# Nanobody substitutions at the interface with a molybdopterin synthase catalytic subunit

The target is the molybdopterin synthase catalytic subunit from Verrucomicrobiales.

Target sequence: MHKLDLFLSNKALENTDPEWNPQFGAELIFWGVVRKIEKGKIIKGIEYSSYEDMAYKIAKNMSDEAFTKFGDHNAKIIHRIGFVPVCKPSVVLRVSTPHSKSSYQLSEWYLDKIKNTLPIWKKFI

Starting nanobody (the binder), numbered sequentially rather than by an antibody scheme: QVQLQESGGGLVQPGGSLRLSCAASGSISSFNPVGWYRQPPGKQREWVATITSRGRQFYADSVKGRFAISRDNAKNTVYLQMNDLKPEDTAVYYCNAPKNPKPSWGQGTQVTVSS

In silico complex, binder last:
Amino acid sequence: MHKLDLFLSNKALENTDPEWNPQFGAELIFWGVVRKIEKGKIIKGIEYSSYEDMAYKIAKNMSDEAFTKFGDHNAKIIHRIGFVPVCKPSVVLRVSTPHSKSSYQLSEWYLDKIKNTLPIWKKFI
Amino acid sequence: QVQLQESGGGLVQPGGSLRLSCAASGSISSFNPVGWYRQPPGKQREWVATITSRGRQFYADSVKGRFAISRDNAKNTVYLQMNDLKPEDTAVYYCNAPKNPKPSWGQGTQVTVSS
């Protein structure tokens, strides 16, 4: 059993505990936070945008691939859209798995996909 | 810097076909996913189709079944085959990738479907 929920949010990110699965004994949470210096330049923040239909279609494909490689899990990605100032989170990833080893593997895998495949556009301000 | 460049636009009659090319000046694998976008006259740019480095294809509902995206890694090129073209497909077409975006969207390639 696996599930990925992707949410694109115009609001500041919040961390709400999920309803835990009795079969899942591990959860990892990663916060992506906007840094003051990007590519050698001081920035005020990052403007994020996305074509939502594209993002959701790609996210569905990601969860199917993750299940094939790593097995049962729940995952949640909340990505902020719009302007995110320095020292505020732009993304949170939550991964719940039966055992801790797979939660580390899946979290690393999903973070790579968020960075390299999930089609979120950014502009440094 | 490695950049993506569009070509292949033109004037066609409704029901016609065109193939657009998105060529990279270096390895196309540096751009993932590679997508096609279009800006119809007087409207905002919208997503059309996307292909990942592993070859997975995604389409906007408005073009699904009529357009086909493909990639040729040896030629560092992504193609958009557009069939059964309609006047609504008239737009400037762009290719880009959010993870290594062009500094500017550029001029794109014009597709005009005359009614």
């Amino acid at each position: 059993m696996h599930k990925l929920d992707l949410f694109l949010s115009n609001k500041a990110l919040e961390n709400t505990d999920p309803e835990w699965n009795p079969q899942f004994g591990a959860e990892l949470i990663f916060w992506g936070v906007v840094r003051k210096i990007e590519k050698g330049k001081i920035i005020k923040g990052i403007e994020y945008s996305s074509y939502e239909d594209m993002a959701y279609k790609i996210a569905k494909n990601m969860s199917d691939e993750a299940f094939t490689k790593f097995g049962d899990h729940n995952a949640k990605i909340i990505h902020r859209i719009g302007f995110v100032p320095v020292c505020k989170p732009s993304v949170v990833l939550r991964v719940s798995t039966p055992h801790s080893k797979s939660s580390y593997q899946l979290s690393e895998w999903y973070l790579d996909k968020i960075k390299n495949t999930l089609p979120i556009w950014k502009k440094f301000i | 810097q490695v950049q993506l460049q569009e070509s292949g636009g033109g004037l066609v009659q409704p029901g016609g076909s065109l193939r657009l090319s998105c060529a990279a000046s270096g390895s196309i694998s540096s751009f993932n996913p590679v997508g096609w976008y279009r800006q119809p006259p007087g409207k905002q740019r919208e997503w059309v189709a996307t292909i990942t480095s592993r070859g997975r294809q995604f389409y906007a509902d408005s073009v699904k079944g009529r357009f086909a995206i493909s990639r040729d890694n040896a030629k560092n090129t992504v193609y958009l085959q557009m069939n059964d073209l309609k006047p609504e497909d008239t737009a400037v077409y762009y290719c880009n990738a959010p993870k290594n975006p062009k500094p500017s969207w550029g001029q794109g390639t014009q597709v005009t479907v005359s009614s």

Binding was never measured, and all structures and effects described here are computed predictions.

## The target's W121 region and K57–N61 helical face

Step 1 introduces R56T, N96F, A97V and P98L into the starting binder, which is the initial baseline. Predicted effect on affinity: strongly detrimental. In the baseline, CDR3 residues N96 and P98 rest against target W121, with P98 also reaching P119, while A97 and CDR2 residue R56 make only marginal contact. The variant cannot be placed reliably. Enlarging consecutive CDR3 side chains may crowd W121, but no single cause is identifiable.

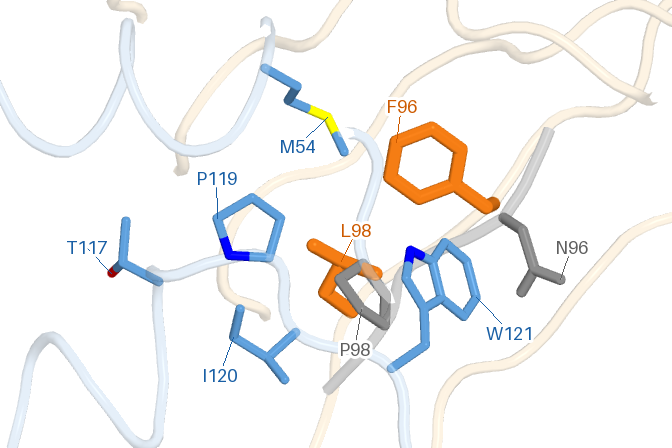
P98L and N96F are overlaid on the baseline pose near target M54, T117 and P119–W121, with old side chains gray, new ones orange and target residues blue. These views use one predicted model apiece and draw its polar contacts as dashes; the text counts only contacts that most of the models share.

Step 2 makes T50F, R56Q, F58M and N96E. Judged against the baseline, this set confers greatly diminished predicted binding. Binder T50 ordinarily meets target M54, and binder F58 lies across target K57, I58 and N61. No dependable pose emerges for the variant. Possible costs include the loss of the flat ring at 58, added bulk at 50 and a charge beside target W121.

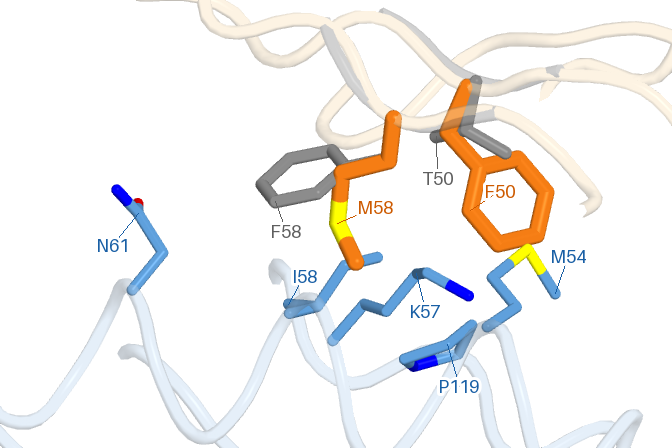
F58M and T50F are overlaid on the baseline pose beside target M54, K57, I58 and N61.

In step 3, T52S, F58I, Y59D and N96Q may render the binder far less potent than the baseline, according to the prediction. Binder T52 and Y59 only graze target T117 and K57, respectively, so the more substantial contacts at stake are those of F58 and N96. Branched isoleucine may cover the helix less well than a ring, although the variant's pose is too uncertain to show this.

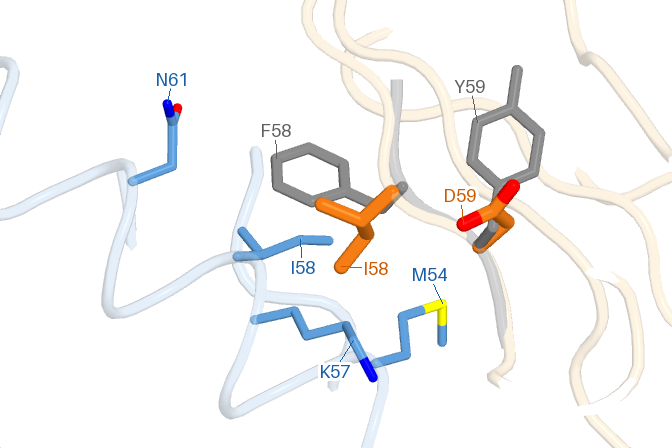
F58I and Y59D are overlaid on the baseline pose beside target M54, K57, I58 and N61.

In the step 4 variant, carrying N32L, P33Q, T52V and F58L, the modelled interaction is weakened. In CDR1, L32 trades hydrogen bonds with target N116 and T117 for simple contact with N116, while Q33 bonds to the T117 backbone. V52 only skims the helix, and L58 retains target I58 but loses K57 and N61. Binder Y37 and W105 also leave target W121. New contacts, including a salt bridge from binder R56 to target D64, apparently do not compensate.

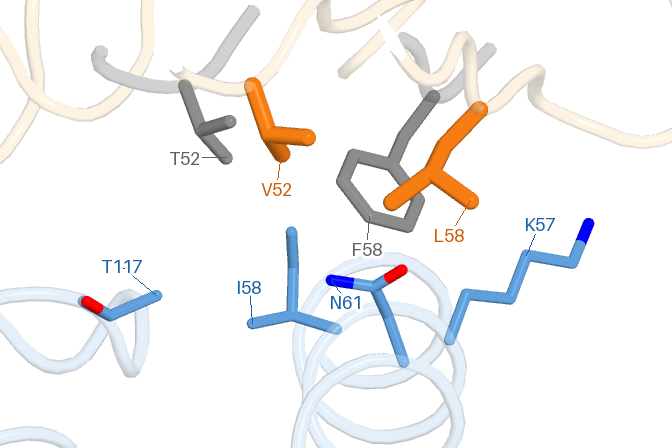
F58L and T52V are shown with target K57, I58, N61 and T117.

## The target's K115–K122 segment and its surroundings

Step 5 combines F58W, P98F, P101M and P103G. Predicted effect on affinity: beneficial. Where binder P98 reached only target P119 and W121, F98 extends across K115, N116 and L118–W121. M101 exchanges proline's contact with W121 for target Y48, K115, I120 and K122, and forms backbone-to-backbone hydrogen bonds with both lysines. W58 keeps the helix contacts and adds a hydrogen bond to the target K57 backbone, while G103 makes little contact.

Binder N96 also gains a hydrogen bond to target W121, and N100 a backbone bond to K115. Proline has no backbone NH and restricts loop shape, so its removal plausibly lets CDR3 settle along the target chain, though no substitution is tested alone. All four are carried into the new baseline.

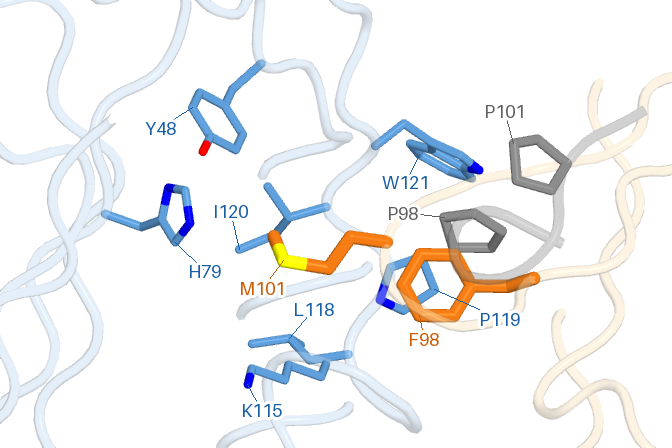
P98F and P101M are shown with target Y48, H79, K115 and L118–W121.

Step 6 pairs P33E with M101L. Relative to the baseline, the pair confers a large predicted loss of binding. Binder P33 sits against target T117 and P119, a largely nonpolar spot that may suit a carboxylate poorly. Leucine is shorter and more branched than methionine and may fit less well among target Y48, K115, I120 and K122. With no credible pose, neither explanation is confirmed.

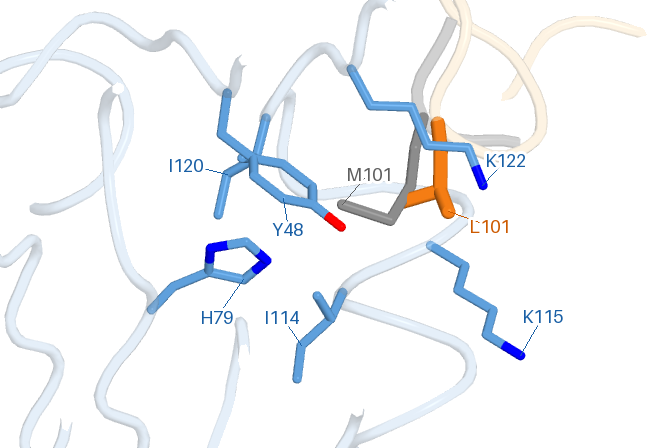
M101L is overlaid on the baseline pose among target Y48, H79, I114, K115, I120 and K122.

The step 7 substitutions, T50A and N100D, are expected to leave the binder much less potent than the baseline. Binder T50 now only brushes target M54 and I58, and N100 bonds to target K115 through its backbone, which aspartate could also do. The variant has no well-defined position, and these contacts do not explain the size of the loss.

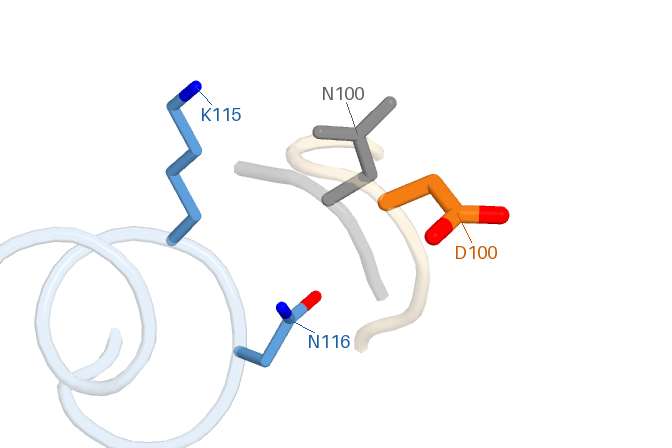
N100D is overlaid on the baseline pose next to target K115 and N116.

With Y59K, F98H and N100L in step 8, the computed interaction is greatly weakened. H98 retains target N116 and W121 and bonds to the I120 backbone, but gives up phenylalanine's contact with K115, L118 and P119. L100 keeps the backbone bond to target K115 and adds one to N116, while K59 is as peripheral as the tyrosine it replaces. Reduced nonpolar coverage at 98 is a plausible cause.

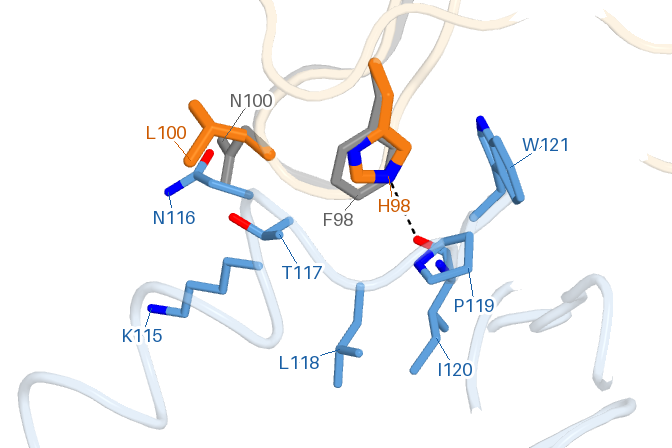
F98H and N100L are shown along target K115–W121.

Step 9 makes F98S and G103A. Predicted effect on affinity: severely detrimental. S98 offers a hydrogen bond to target W121 in place of the broad footprint of phenylalanine. A103 gains contact with W121, and binder R56 a salt bridge to target E65, but framework residue W47 loses target Y51 and D53. As in step 8, a polar bond appears to be a poor replacement for a large hydrophobic surface.

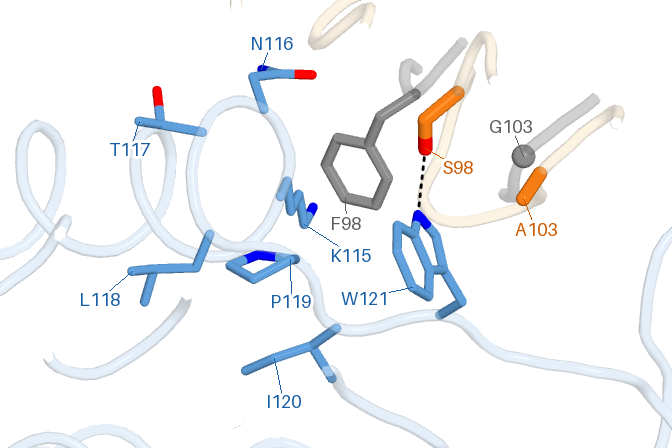
F98S and G103A are shown along target K115–W121.

## Target N61 and the T117–P119 patch

Step 10 introduces R56H, Y59F and K99W. Compared with the baseline, they confer sharply reduced predicted binding. In the current baseline, binder R56 lies against target N61 and hydrogen-bonds to it, which the shorter histidine may be unable to do. Binder Y59 and K99 have only glancing contact with target K57 and K115, respectively. The variant's placement is unresolved, so the cause remains open.

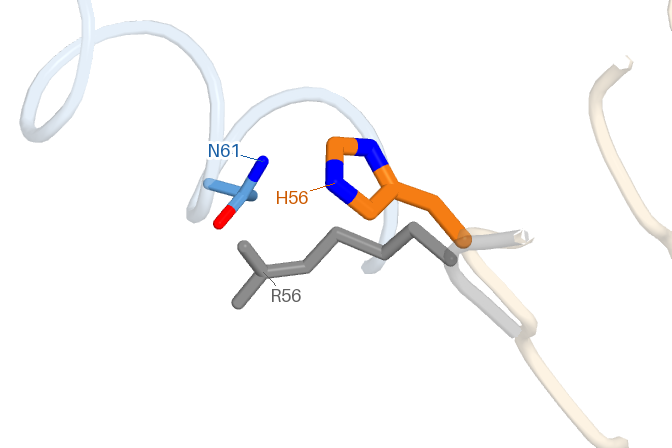
R56H is overlaid on the baseline pose beside target N61.

In step 11, P33R, R56G and Y59F are predicted to make the binder less potent than the baseline. R33 keeps target T117 and P119, reaches M54 and bonds to the backbone of T117 and L118. However, G56 has no lasting contact with target N61, and binder N96 loses both its hydrogen bond and its contact with target W121. F59 stays marginal. The losses seem to outweigh the arginine's new interactions.

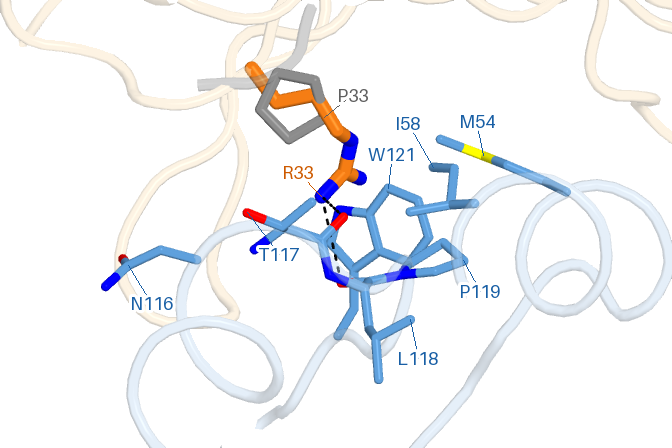
P33R is shown with target M54, I58, N116–P119 and W121.

In the P33T, K99A and N100G variant of step 12, the predicted interaction is much weaker. The substitutions alter the binder's contact with target T117 and P119 at position 33 and trim two CDR3 side chains near target K115. The resulting pose is unreliable. A more flexible CDR3 might hold its backbone bonds less readily, but the contacts give no firm explanation.

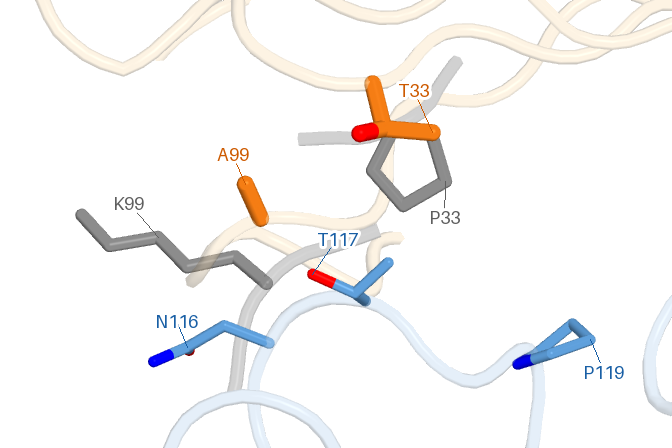
P33T and K99A are shown with target N116, T117 and P119.

## Around target W121 and K39

Step 13 makes T50G, F98I and G103L. Predicted effect on affinity: markedly detrimental. Isoleucine preserves hydrophobicity at binder position 98 but lacks the ring that spans target K115–W121. L103 adds bulk where glycine just reaches W121, and G50 removes a light contact with target M54 and I58. No trustworthy pose is obtained, leaving it only a suggestion that shape matters at 98 as well as hydrophobicity.

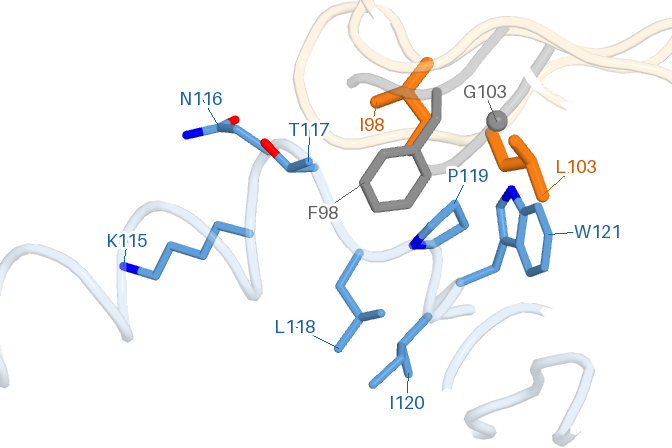
F98I and G103L are overlaid on the baseline pose along target K115–W121.

Step 14 combines P33L, R56P and G103N. Against the baseline, the combination confers far poorer modelled binding. The binder shifts, so that L33 meets target Y51 and M54 instead of T117 and P119, and N103 hydrogen-bonds to Y51. P56 loses target N61, framework Y37 loses M54 and W121, and framework W47 loses Y51. Because the whole pose moves, the result says little about any one side chain.

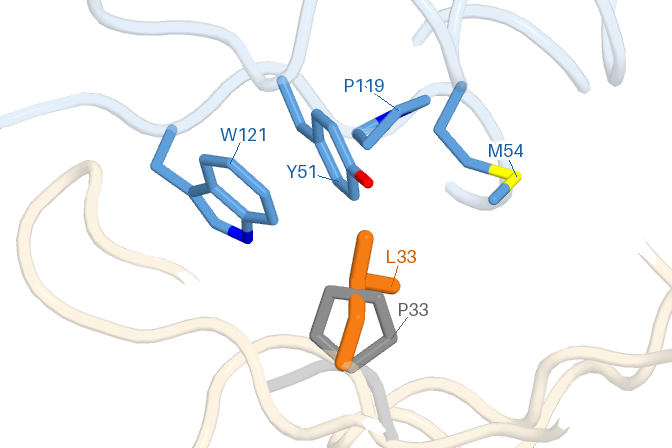
P33L is shown with target Y51, M54, P119 and W121, with the old binder overlaid on the new pose.

In step 15, K102N and G103Y are expected to render the binder considerably less potent than the baseline. Binder K102 contacts target K122 and F124 but lies near the like charge of target K39. Asparagine removes that repulsion, yet the variant cannot be positioned with confidence. Tyrosine at 103 may crowd target W121 or deny the loop a conformation open to glycine, as every replacement of G103 has accompanied a large predicted loss.

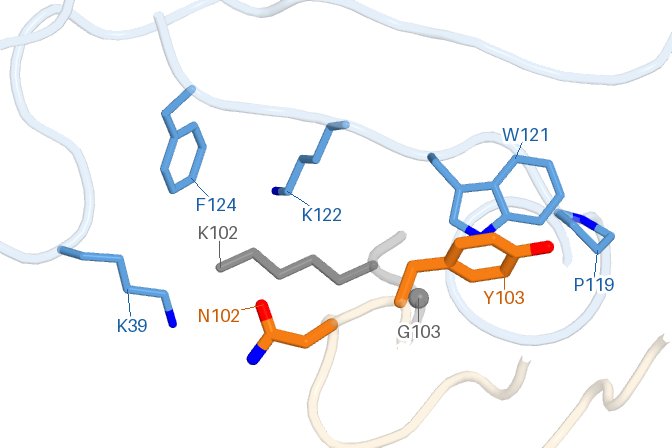
K102N and G103Y are overlaid on the baseline pose near target K39, P119, W121, K122 and F124.

In the step 16 variant, with W58F and K102E, the predicted interaction is strengthened. E102 turns the like-charge encounter with target K39 into a salt bridge. Binder F58 gives up tryptophan's hydrogen bond to the target K57 backbone but still covers K57, I58 and N61. The charge reversal is the more evident explanation, although it is not isolated from the ring change. Both substitutions enter the baseline.

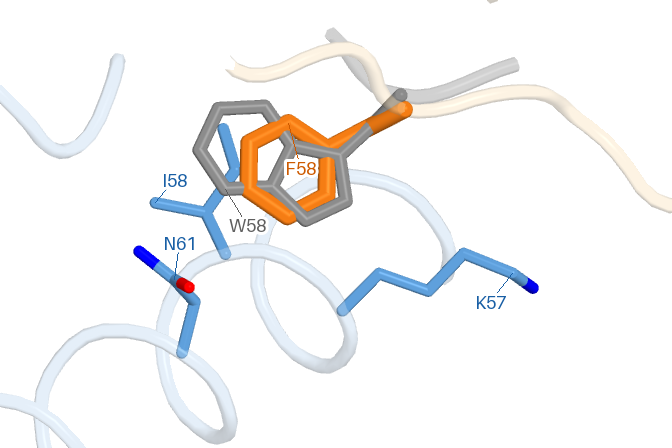
W58F is shown against target K57, I58 and N61.

## CDR1 and CDR3 along target N116–W121

Step 17 makes N32G, P33L and T52S. Predicted effect on affinity: beneficial. L33 keeps proline's contacts with target T117 and P119 and extends to I58, bridging the helix and the loop. G32 forfeits a hydrogen bond to target T117, and position 52 makes no persistent contact before or after. Binder F98 gains target T117, and N100 adds a backbone bond to N116.

Glycine may give the neighboring leucine freedom to settle. P33L also appears in step 14, so any benefit from it seems to depend on context. All three substitutions are carried forward.

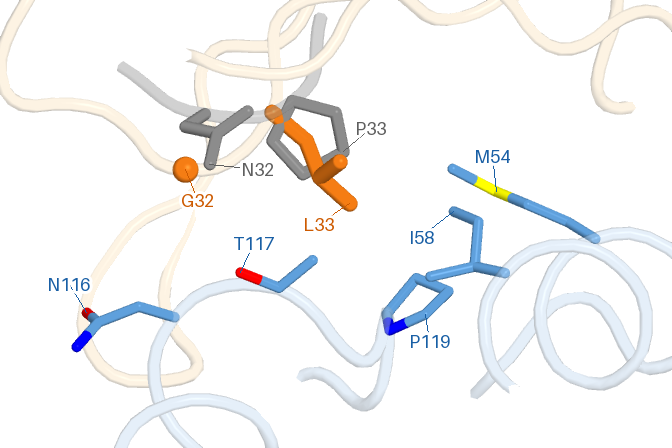
P33L and N32G are shown with target M54, I58, N116, T117 and P119.

Step 18 pairs G32L with N96W. Judged against the baseline, they confer substantially diminished predicted binding. L32 makes fuller contact with target N116, but W96 lies against target M54 and abandons asparagine's contact and hydrogen bond with W121. Binder Y37 also loses W121, and F98 loses N116 and T117. The added bulk appears to disturb neighboring contacts.

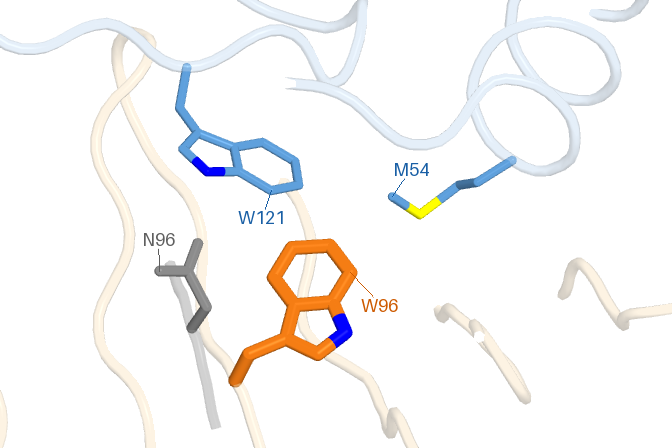
N96W is shown with target M54 and W121.

In step 19, L33N, N96M and N100G are computed to leave the binder far less potent than the baseline. N33 bonds to the target T117 backbone but surrenders leucine's nonpolar contact with I58, T117 and P119. M96 still touches target W121 but without the hydrogen bond, and binder F98 loses T117. G100 retains the backbone bonds to target K115 and N116, which points toward positions 33 and 96 as likelier causes.

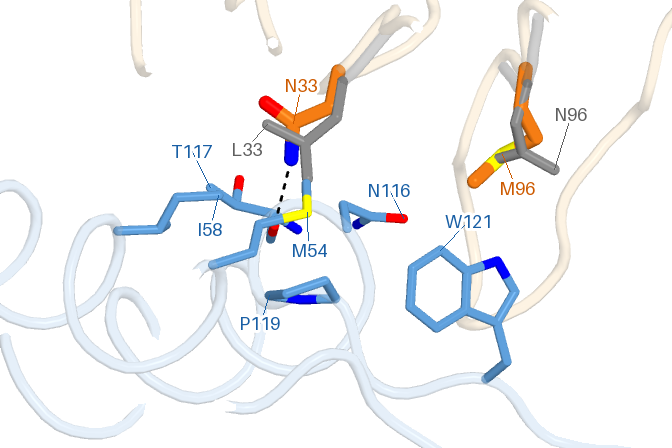
L33N and N96M are shown with target M54, I58, N116, T117, P119 and W121.

## The interface as a whole

The best design is the step 17 variant, which differs from the start by N32G, P33L, T52S, P98F, P101M, K102E and P103G. Its predicted binding is far better than that of the starting binder, and its interface is modelled with confidence.

Final sequence: QVQLQESGGGLVQPGGSLRLSCAASGSISSFGLVGWYRQPPGKQREWVATISSRGRQFYADSVKGRFAISRDNAKNTVYLQMNDLKPEDTAVYYCNAFKNMEGSWGQGTQVTVSS

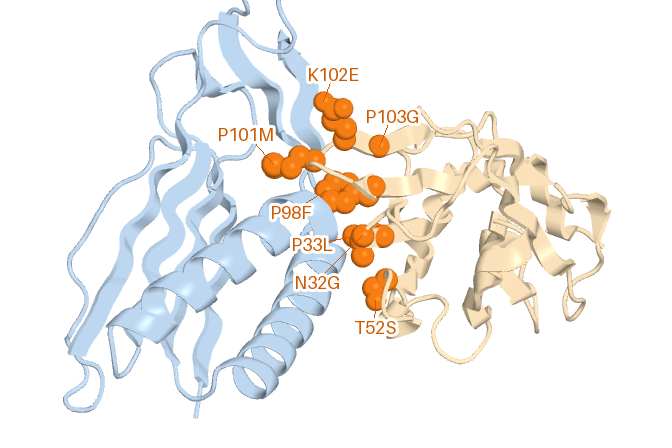
The whole final complex is shown with the target pale blue, the binder pale orange and the side chains that differ from the start as orange spheres.

Because substitutions always come in groups, the preferences at individual positions are inferences. Along target K115–K122, the predictions favor a CDR3 that combines nonpolar coverage with backbone hydrogen bonds. This means phenylalanine at binder position 98, methionine at 101 and an available backbone at 100 and 101. They also favor asparagine at 96 to bond with target W121, an acidic residue at 102 to pair with target K39, and glycine at 103. In CDR1, leucine at 33 beside glycine at 32 suits the patch formed by target I58, T117 and P119.

On the helical face, the predictions favor an aromatic ring at binder position 58 and arginine at 56 for target N61. The favored pose also keeps binder Y37, W47 and T50 around target M54, along with salt bridges from binder R54 to target E65 and from binder D61 to target K57.

The predictions argue against nonaromatic residues at 58, smaller or polar residues at 98, replacements for N96 or R56, added bulk at 103 and a positive charge facing target K39. Above all, they disfavor gaining an isolated hydrogen bond at the expense of broad nonpolar contact.